Our target was a YhcH/YjgK/YiaL family protein from Muribaculaceae.

Target sequence: MIIGKLSDTQSVERLHPLFRDAFEWLRANAATAHVAGISPVVLKEGKLWANVETPQMKAREEQVLEVHRKYIDIHVPVDKVEVMGYLPTSSLKQVREAYDANRDIAFYTDAPMAYVTIQPGEFAIVTPEDAHAPIIGEGEVKKICVKVECGY

Starting antibody Fv, with heavy (HC) and light (LC) chains each numbered sequentially: VH: EVQLVESGGGLVQPGGSLRLSCAASGFELLFFAMHWVRQAPGKGLEWVASIFQLQRSKSYADSVKGRFTISADTSKNTAYLQMNSLRAEDTAVYYCARDHGFSSYSWLEVWFDYWGQGTLVTVSS VL: DIQMTQSPSSLSASVGDRVTITCRASQSVSSRGVAWYQQKPGKAPKLLIYSTSKLASGVPSRFSGSRSGTDFTLTISSLQPEDFATYYCQQYYMGSGVTFGQGTKVELK

Computed backbone of the complex, before any changes:
Amino acid sequence: MIIGKLSDTQSVERLHPLFRDAFEWLRANAATAHVAGISPVVLKEGKLWANVETPQMKAREEQVLEVHRKYIDIHVPVDKVEVMGYLPTSSLKQVREAYDANRDIAFYTDAPMAYVTIQPGEFAIVTPEDAHAPIIGEGEVKKICVKVECGY
Amino acid sequence: EVQLVESGGGLVQPGGSLRLSCAASGFELLFFAMHWVRQAPGKGLEWVASIFQLQRSKSYADSVKGRFTISADTSKNTAYLQMNSLRAEDTAVYYCARDHGFSSYSWLEVWFDYWGQGTLVTVSS
Amino acid sequence: DIQMTQSPSSLSASVGDRVTITCRASQSVSSRGVAWYQQKPGKAPKLLIYSTSKLASGVPSRFSGSRSGTDFTLTISSLQPEDFATYYCQQYYMGSGVTFGQGTKVELK
Repeated sequence: MIIGKLSDTQSVERLHPLFRDAFEWLRANAATAHVAGISPVVLKEGKLWANVETPQMKAREEQVLEVHRKYIDIHVPVDKVEVMGYLPTSSLKQVREAYDANRDIAFYTDAPMAYVTIQPGEFAIVTPEDAHAPIIGEGEVKKICVKVECGY
Repeated sequence: EVQLVESGGGLVQPGGSLRLSCAASGFELLFFAMHWVRQAPGKGLEWVASIFQLQRSKSYADSVKGRFTISADTSKNTAYLQMNSLRAEDTAVYYCARDHGFSSYSWLEVWFDYWGQGTLVTVSS
Repeated sequence: DIQMTQSPSSLSASVGDRVTITCRASQSVSSRGVAWYQQKPGKAPKLLIYSTSKLASGVPSRFSGSRSGTDFTLTISSLQPEDFATYYCQQYYMGSGVTFGQGTKVELK
């Protein structure tokens, strides 16, 4: 898991060929993407897109860990703080929902080892090696999750 | 207004082939999973195939695996079902349906918010 | 594989009756909701309820959905003449794909 500011991404952009495109789009569009009401925003079909949503957040004890296999996530809260739980995927033991290739997701009831706070203007990158419990907090949050194809 | 229009049904002999089309209007096909559901005369609904376009994933009912292929052409806003090696038991009205249930933060649910009016496929010698 | 078993397979009721249709999932993949569809003769199915209890747009409030464990219930609080139809429950599970119940035919008495 990598956490940082949208204004300071030069180092992380070197980690994946599509990250520059992802962070350029996020810097230009994250503040206003929800006004258009368009989701997903497809940047490269099958490789790079942004989910623009306003989910109801969950209490810490209600949220479960999720894992992806095909895509990397870049999580960006827009209008308020998001708390996110973390556990390495290799530490998962308690399956709640087996992996679904159609949605690229599995769910686990294991306890996170850490919780991180992500502010508006910040991001969290999670890979298939990072189980994460997103959208912990109260009320609704305007949020963007960019999906980036693993490998290139 | 969201509309789905199926076409390509007809009478075909056992072992024959047909290609069904589902022309979509009022939305961009790329952004939605699309599904085919069939109904034999006097029978219930049976799921046939799904395409999850963003993840580039396809799923099929066991009864049609290896014989049917789901696809989509987003430039024509049209989904397709290629049906090969047709059998008498494939006789049905075939509906295309739009998946509206995807959210990054919901449970893995699928429900069909819009349906076409269906196209009849009859497999008979 | 997940199977959805509806009961009853058919029923007859009068206008104004409370009608209850039950759909049972064969396994506890109970974190996932169900959808309910109405189908009139010669027509395509129409979505009534999604995520177990949420009404689709334009669906009258006499329709409601609920859950107890692996049992899902569609209720029509006061049956109307236009409610003559066959009703289907539906769930998704990747191992089985999309699964429909066998249907419940509601006939006006």

All structures and binding changes described here were computer predictions, not laboratory measurements.

The first variant combined HC Leu30Arg/Ser103Arg with LC Tyr92Lys/Met94Leu. HC Leu30 had rested on the target's Val42 and Glu45, and HC Ser103 hydrogen-bonded to Glu53. LC Tyr92 bonded to Asp100 and Asn102, while LC Met94 lay along Tyr99 to Ala101. (Residues without a chain label are the target's.) This variant was predicted to bind far worse. It could not be placed reliably on the target, so no single mutation could be blamed.

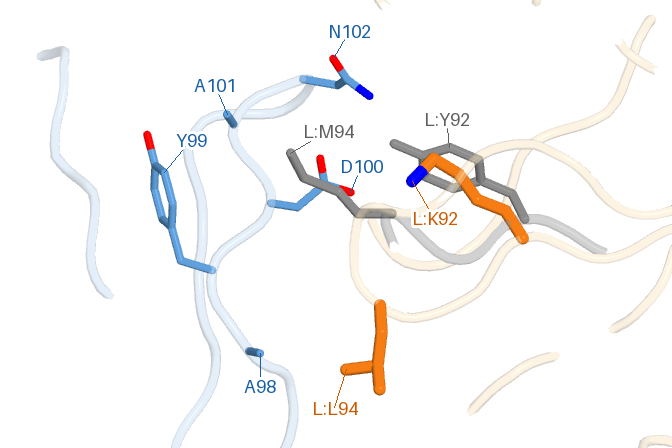
LC Met94Leu and Tyr92Lys, overlaid on the parent's pose near Ala98 to Asn102, with old side chains gray, new ones orange and target residues blue. Here and below, any dashes link polar atoms that lie close in one sampled model; the text goes by what most predictions agree on, which may be fewer bonds.

LC Tyr92Thr changed only the CDR-L3 tyrosine that leaned on Asp100 and bonded to it and Asn102. Predicted binding was worse. Threonine made no lasting contact, and LC Met94 lost Asp100 too. A hydroxyl on so short a side chain probably could not reach this target loop.

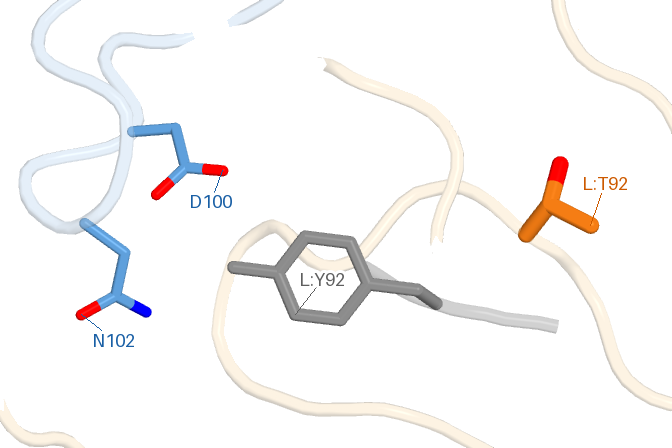
LC Tyr92Thr beside Asp100 and Asn102.

Next came HC Ser57Thr/Lys58Gly/Tyr105Trp with LC Tyr92Arg. HC Ser57 and LC Tyr92 had bonded to Asn102, which HC Lys58 only grazed, while HC Tyr105 covered Glu53, Pro55, Ile135 and Lys143. We got what was expected to be a weaker binder. HC Thr57 and Gly58 bonded to Asn102, and HC Trp105 added Pro134. LC Arg92 formed salt bridges with Glu97 and Asp100 but sat near Arg103, where repulsion may have offset those gains.

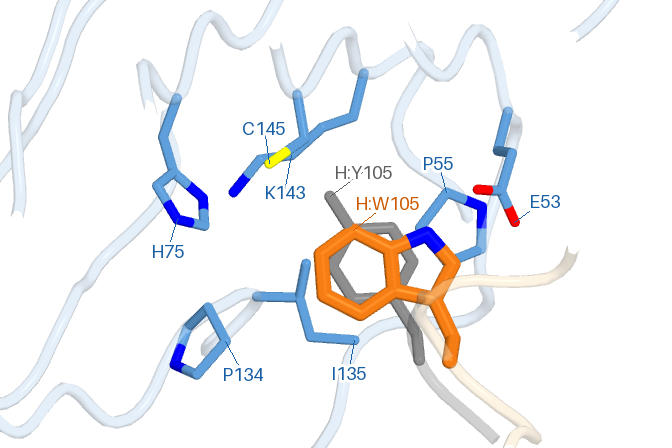
HC Tyr105Trp among Glu53, Pro55, Pro134, Ile135 and Lys143.

HC Phe102Tyr added a hydroxyl to a CDR-H3 ring that brushed Asn51. Predicted binding was essentially unchanged. The tyrosine merely skimmed Glu53, apparently finding no firm partner.

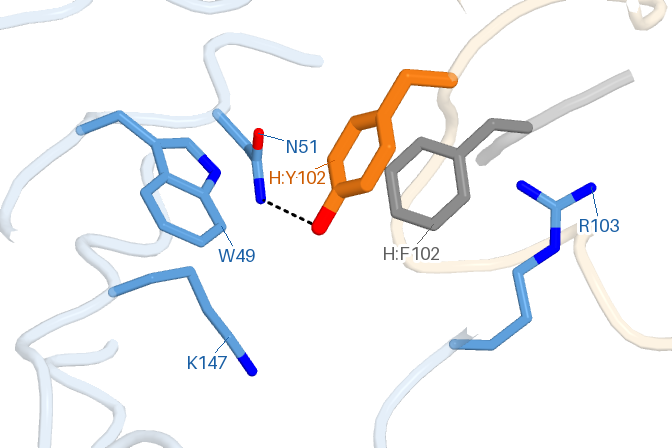
HC Phe102Tyr near Trp49, Asn51 and Arg103.

HC Phe32Tyr made the same substitution in CDR-H1, at a residue with no persistent target contact. This variant was predicted to bind worse. Tyrosine made no such contact either, leaving the result unexplained.

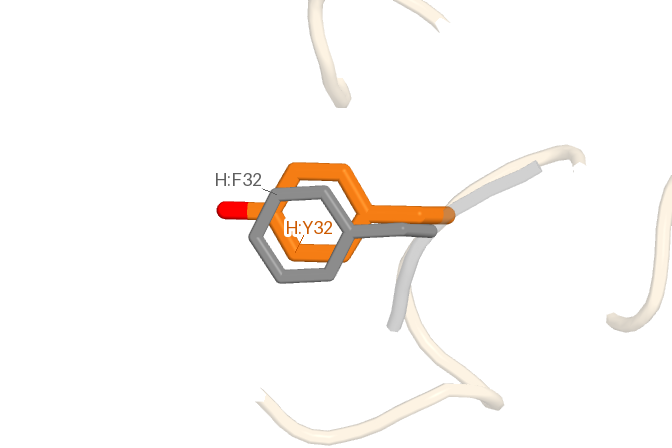
HC Phe32Tyr, with no target residue close enough to draw.

With HC Ser57Phe, a ring replaced the CDR-H2 serine that bonded to Asn102. The result was expected to be a much weaker binder, and no reliable pose emerged. Threonine had kept that bond, whereas phenylalanine lacked the hydroxyl and was probably too bulky.

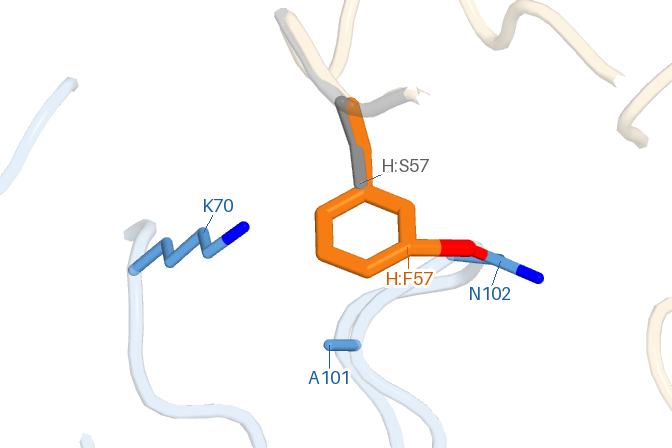
HC Ser57Phe near Lys70, Ala101 and Asn102.

Then came HC Asp99Glu/Phe102Tyr/Ser104Gln with LC Met94Leu. HC Asp99 had formed a salt bridge with Arg103, HC Phe102 brushed Asn51, HC Ser104 bonded to Asn51 and Glu53, and LC Met94 lay along Tyr99 to Ala101. Predicted to bind better, this variant became the parent. HC Glu99 kept the bridge, HC Tyr102 and Gln104 both bonded to Asn51, and the glutamine reached Cys145. LC Leu94 settled against Glu97 and Asp100. A closer fit to the target's strands may have helped, though HC Phe102Tyr alone had made no difference.

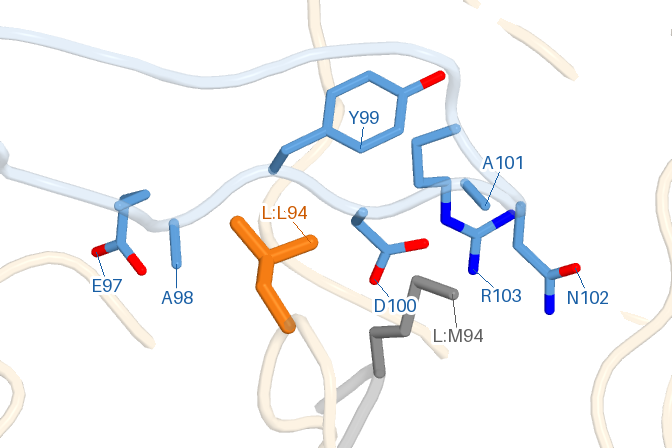
LC Met94Leu along the target loop from Glu97 to Arg103.

HC Gln55Ser/Ser103Glu/Gln104His/Val110Gln followed. HC Gln55 had rested on Trp49 and Tyr71, HC Ser103 bonded to Glu53, HC Gln104 bonded to Asn51, and HC Val110 grazed Arg103. Predicted binding was far worse. HC Ser55 lost a backbone bond to Lys70, and HC His104 gave up Asn51 while bonding to Glu53. HC Gln110 gained a bond to Arg103, but HC Glu103 scarcely met Glu53. Putting an acid beside an acid was one plausible cause.

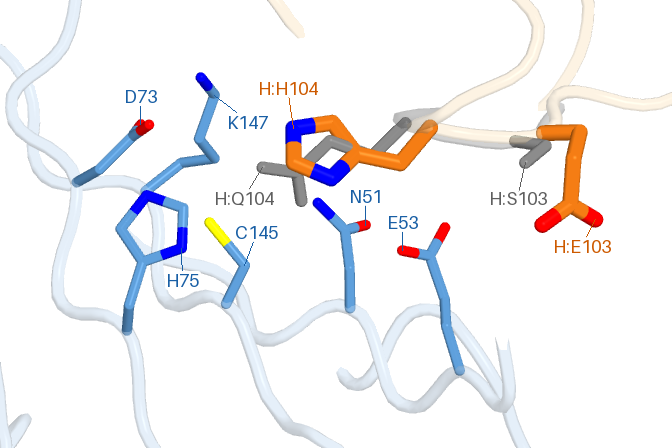
HC Gln104His and Ser103Glu near Asn51, Glu53 and Cys145.

HC Trp107Pro replaced a large CDR-H3 ring that lay against Arg103, Ile105 and Phe107. This was expected to be a stronger binder, and we carried it forward. Proline still covered Ile105 and Phe107. That hydrophobic patch apparently needed little bulk, and proline may have stiffened the antibody loop in a useful shape.

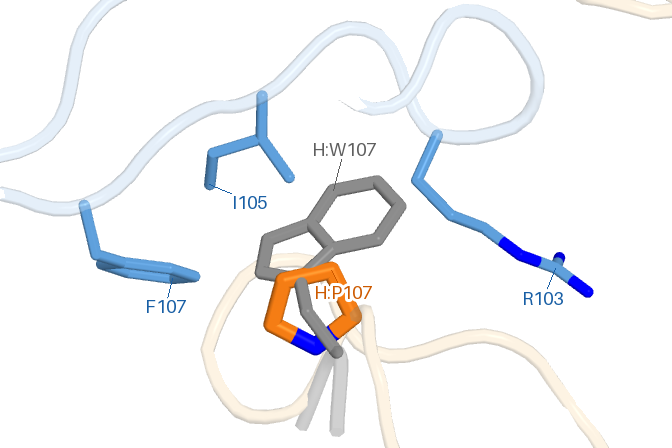
HC Trp107Pro against Arg103, Ile105 and Phe107.

In HC Leu54Met/Tyr105Ile, the leucine had touched Pro40 and Trp49, and the tyrosine Glu53, Pro55 and Ile135. The pair was predicted to bind far worse. Methionine kept the leucine's partners, but isoleucine lost steady contact, and HC Gln104 let go of Asn51 and Cys145. The branched isoleucine may have unsettled this stretch of CDR-H3, although it was never tested alone.

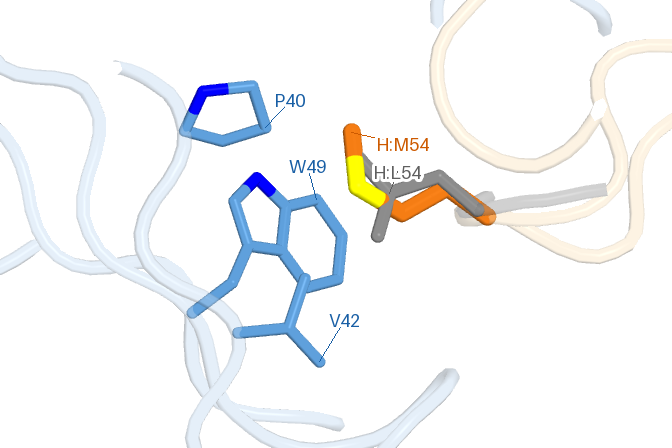
HC Leu54Met beside Pro40, Val42 and Trp49.

HC Gln55Gly removed a side chain that rested on Trp49, at a position whose backbone bonded to Lys70 and Tyr71. A weaker binder was expected. Glycine only grazed those residues, so lost packing and a looser backbone probably both contributed.

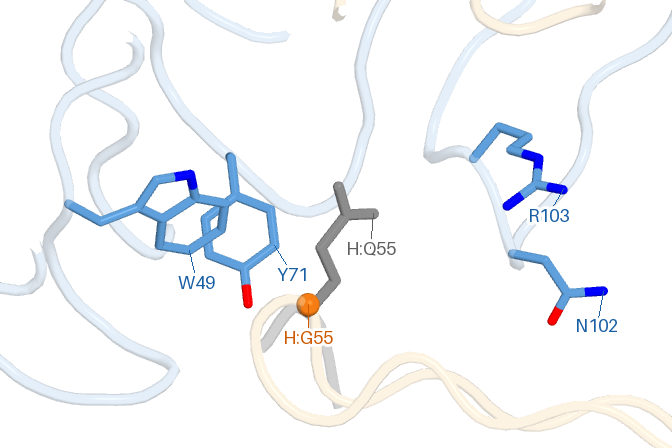
HC Gln55Gly near Trp49, Tyr71, Asn102 and Arg103.

LC Arg32Tyr/Leu94Asp altered an arginine paired with Glu97 and a leucine lying on Ala98 and Asp100. Predicted binding stayed about level, and we kept the parent. The tyrosine had no stable partner and the aspartate made only glancing contact, suggesting that neither original interaction was essential.

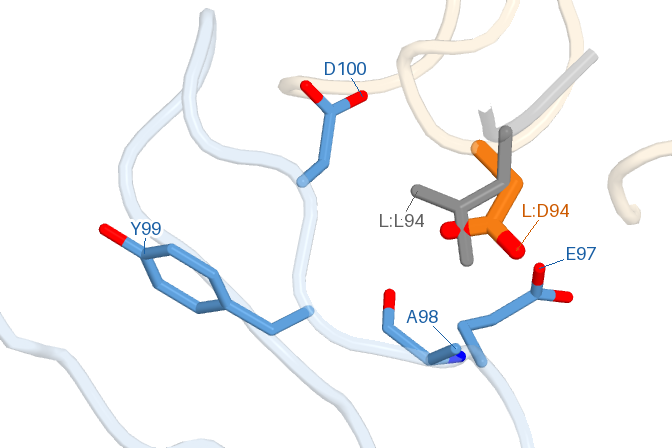
LC Leu94Asp beside Glu97, Ala98, Tyr99 and Asp100.

HC Leu30His/His35Phe changed a leucine resting on Glu45 and a histidine that skimmed Arg103. The variant was predicted to bind better and took over as parent. HC His30 added a hydrogen bond to Glu45, while HC Phe35 had no steady target contact. HC Phe52 regained contact with Asn102 and Arg103, and HC Gln55 shifted from Trp49 toward Asn102. Histidine plausibly suited the acidic neighbor, but HC Phe35 could have helped indirectly.

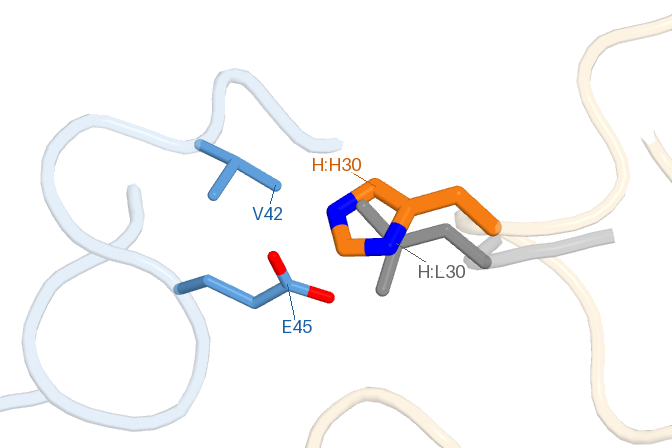
HC Leu30His beside Val42 and Glu45.

We then tried HC Phe31Gly/Glu99Asp/Tyr105Asn with LC Ser30Ile. HC Phe31 had covered Pro40 and Val42, HC Glu99 paired with Arg103, HC Tyr105 lay on Glu53, Pro55 and Ile135, and LC Ser30 brushed Arg96. Little change in binding was predicted, so the parent stayed. HC Asp99 kept the bridge, and LC Ile30 made no lasting contact. HC His30 and Phe32 took over Val42 and Pro40, while HC Asn105 touched Pro55 and bonded to Gln56's backbone. These replacement contacts may have compensated for the missing rings.

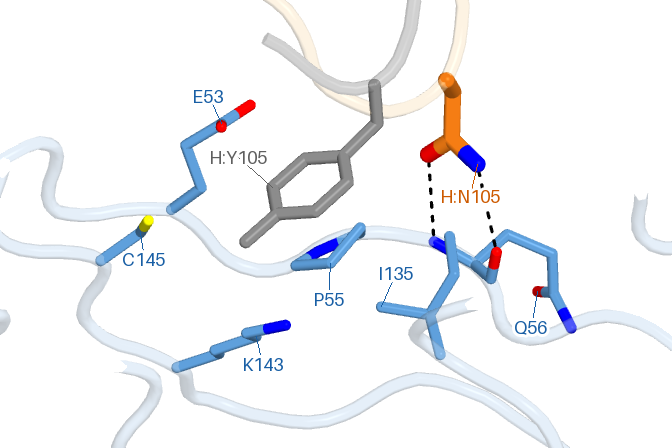
HC Tyr105Asn near Glu53, Pro55, Gln56 and Ile135.

HC Arg56Glu/Leu108Asn came with LC Ser30Asp/Arg32Asn. HC Arg56 had bonded to Gly46's backbone and paired with Glu149, and HC Leu108 touched Glu97, Asp100, Arg103 and Phe107. LC Ser30 grazed Arg96, and LC Arg32 paired with Glu97. This variant was predicted to bind about as well as the parent, which we retained. Both salt bridges vanished, HC Glu56 sat near the like-charged Glu149, and the other new residues made little or no contact. LC Val29 and Leu94 picked up Glu97, but the contacts did not really explain this tolerance.

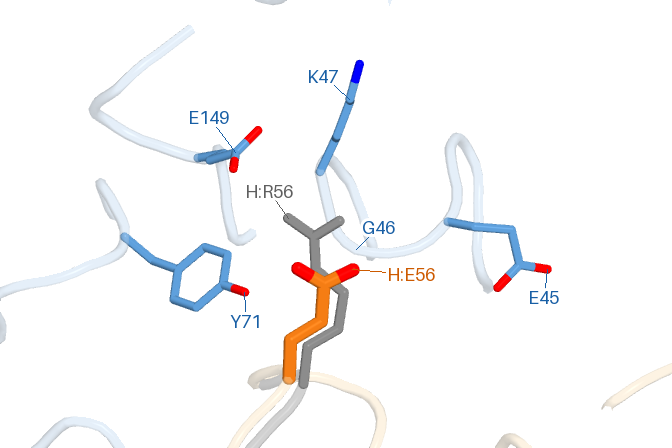
HC Arg56Glu near Gly46, Lys47 and Glu149.

The best design overall carried HC Leu30His/His35Phe/Asp99Glu/Phe102Tyr/Ser104Gln/Trp107Pro and LC Met94Leu, and it was predicted to bind far better than the starting antibody.

Its sequence was: VH: EVQLVESGGGLVQPGGSLRLSCAASGFELHFFAMFWVRQAPGKGLEWVASIFQLQRSKSYADSVKGRFTISADTSKNTAYLQMNSLRAEDTAVYYCAREHGYSQYSPLEVWFDYWGQGTLVTVSS VL: DIQMTQSPSSLSASVGDRVTITCRASQSVSSRGVAWYQQKPGKAPKLLIYSTSKLASGVPSRFSGSRSGTDFTLTISSLQPEDFATYYCQQYYLGSGVTFGQGTKVELK

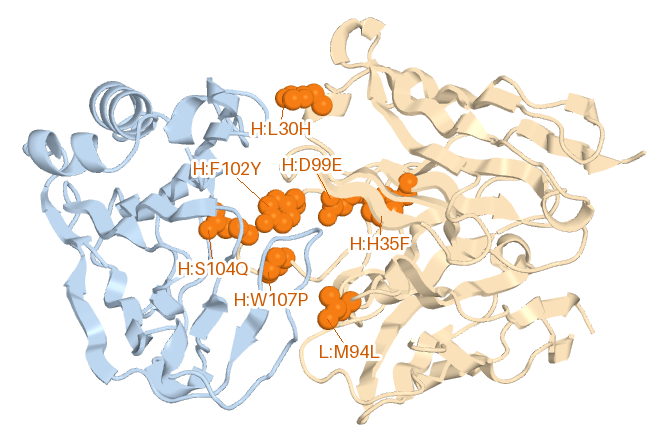
The final complex, with the target pale blue, the antibody pale orange and side chains that differ from the start as orange spheres.

So what did this target want? The predictions favored a close fit around its loop from Asp100 to Arg103: tyrosine at LC 92, a small hydroxyl side chain at HC 57, and either acid at HC 99 facing Arg103. They favored glutamine at HC 55 and compact proline at HC 107, over Ile105 and Phe107. With less certainty, because these were only changed in groups, they favored serine at HC 103 for Glu53, glutamine at HC 104 for Asn51, and histidine at HC 30 for Glu45.

The predictions argued against threonine at LC 92, phenylalanine at HC 57, glycine at HC 55 and tyrosine at HC 32. Charged residues at HC 103 or LC 92, and isoleucine at HC 105, appeared only in combinations expected to bind more weakly. The salt bridges to Glu97 and Glu149 and the rings at HC 31 and HC 105 looked more negotiable, at least when other residues changed with them.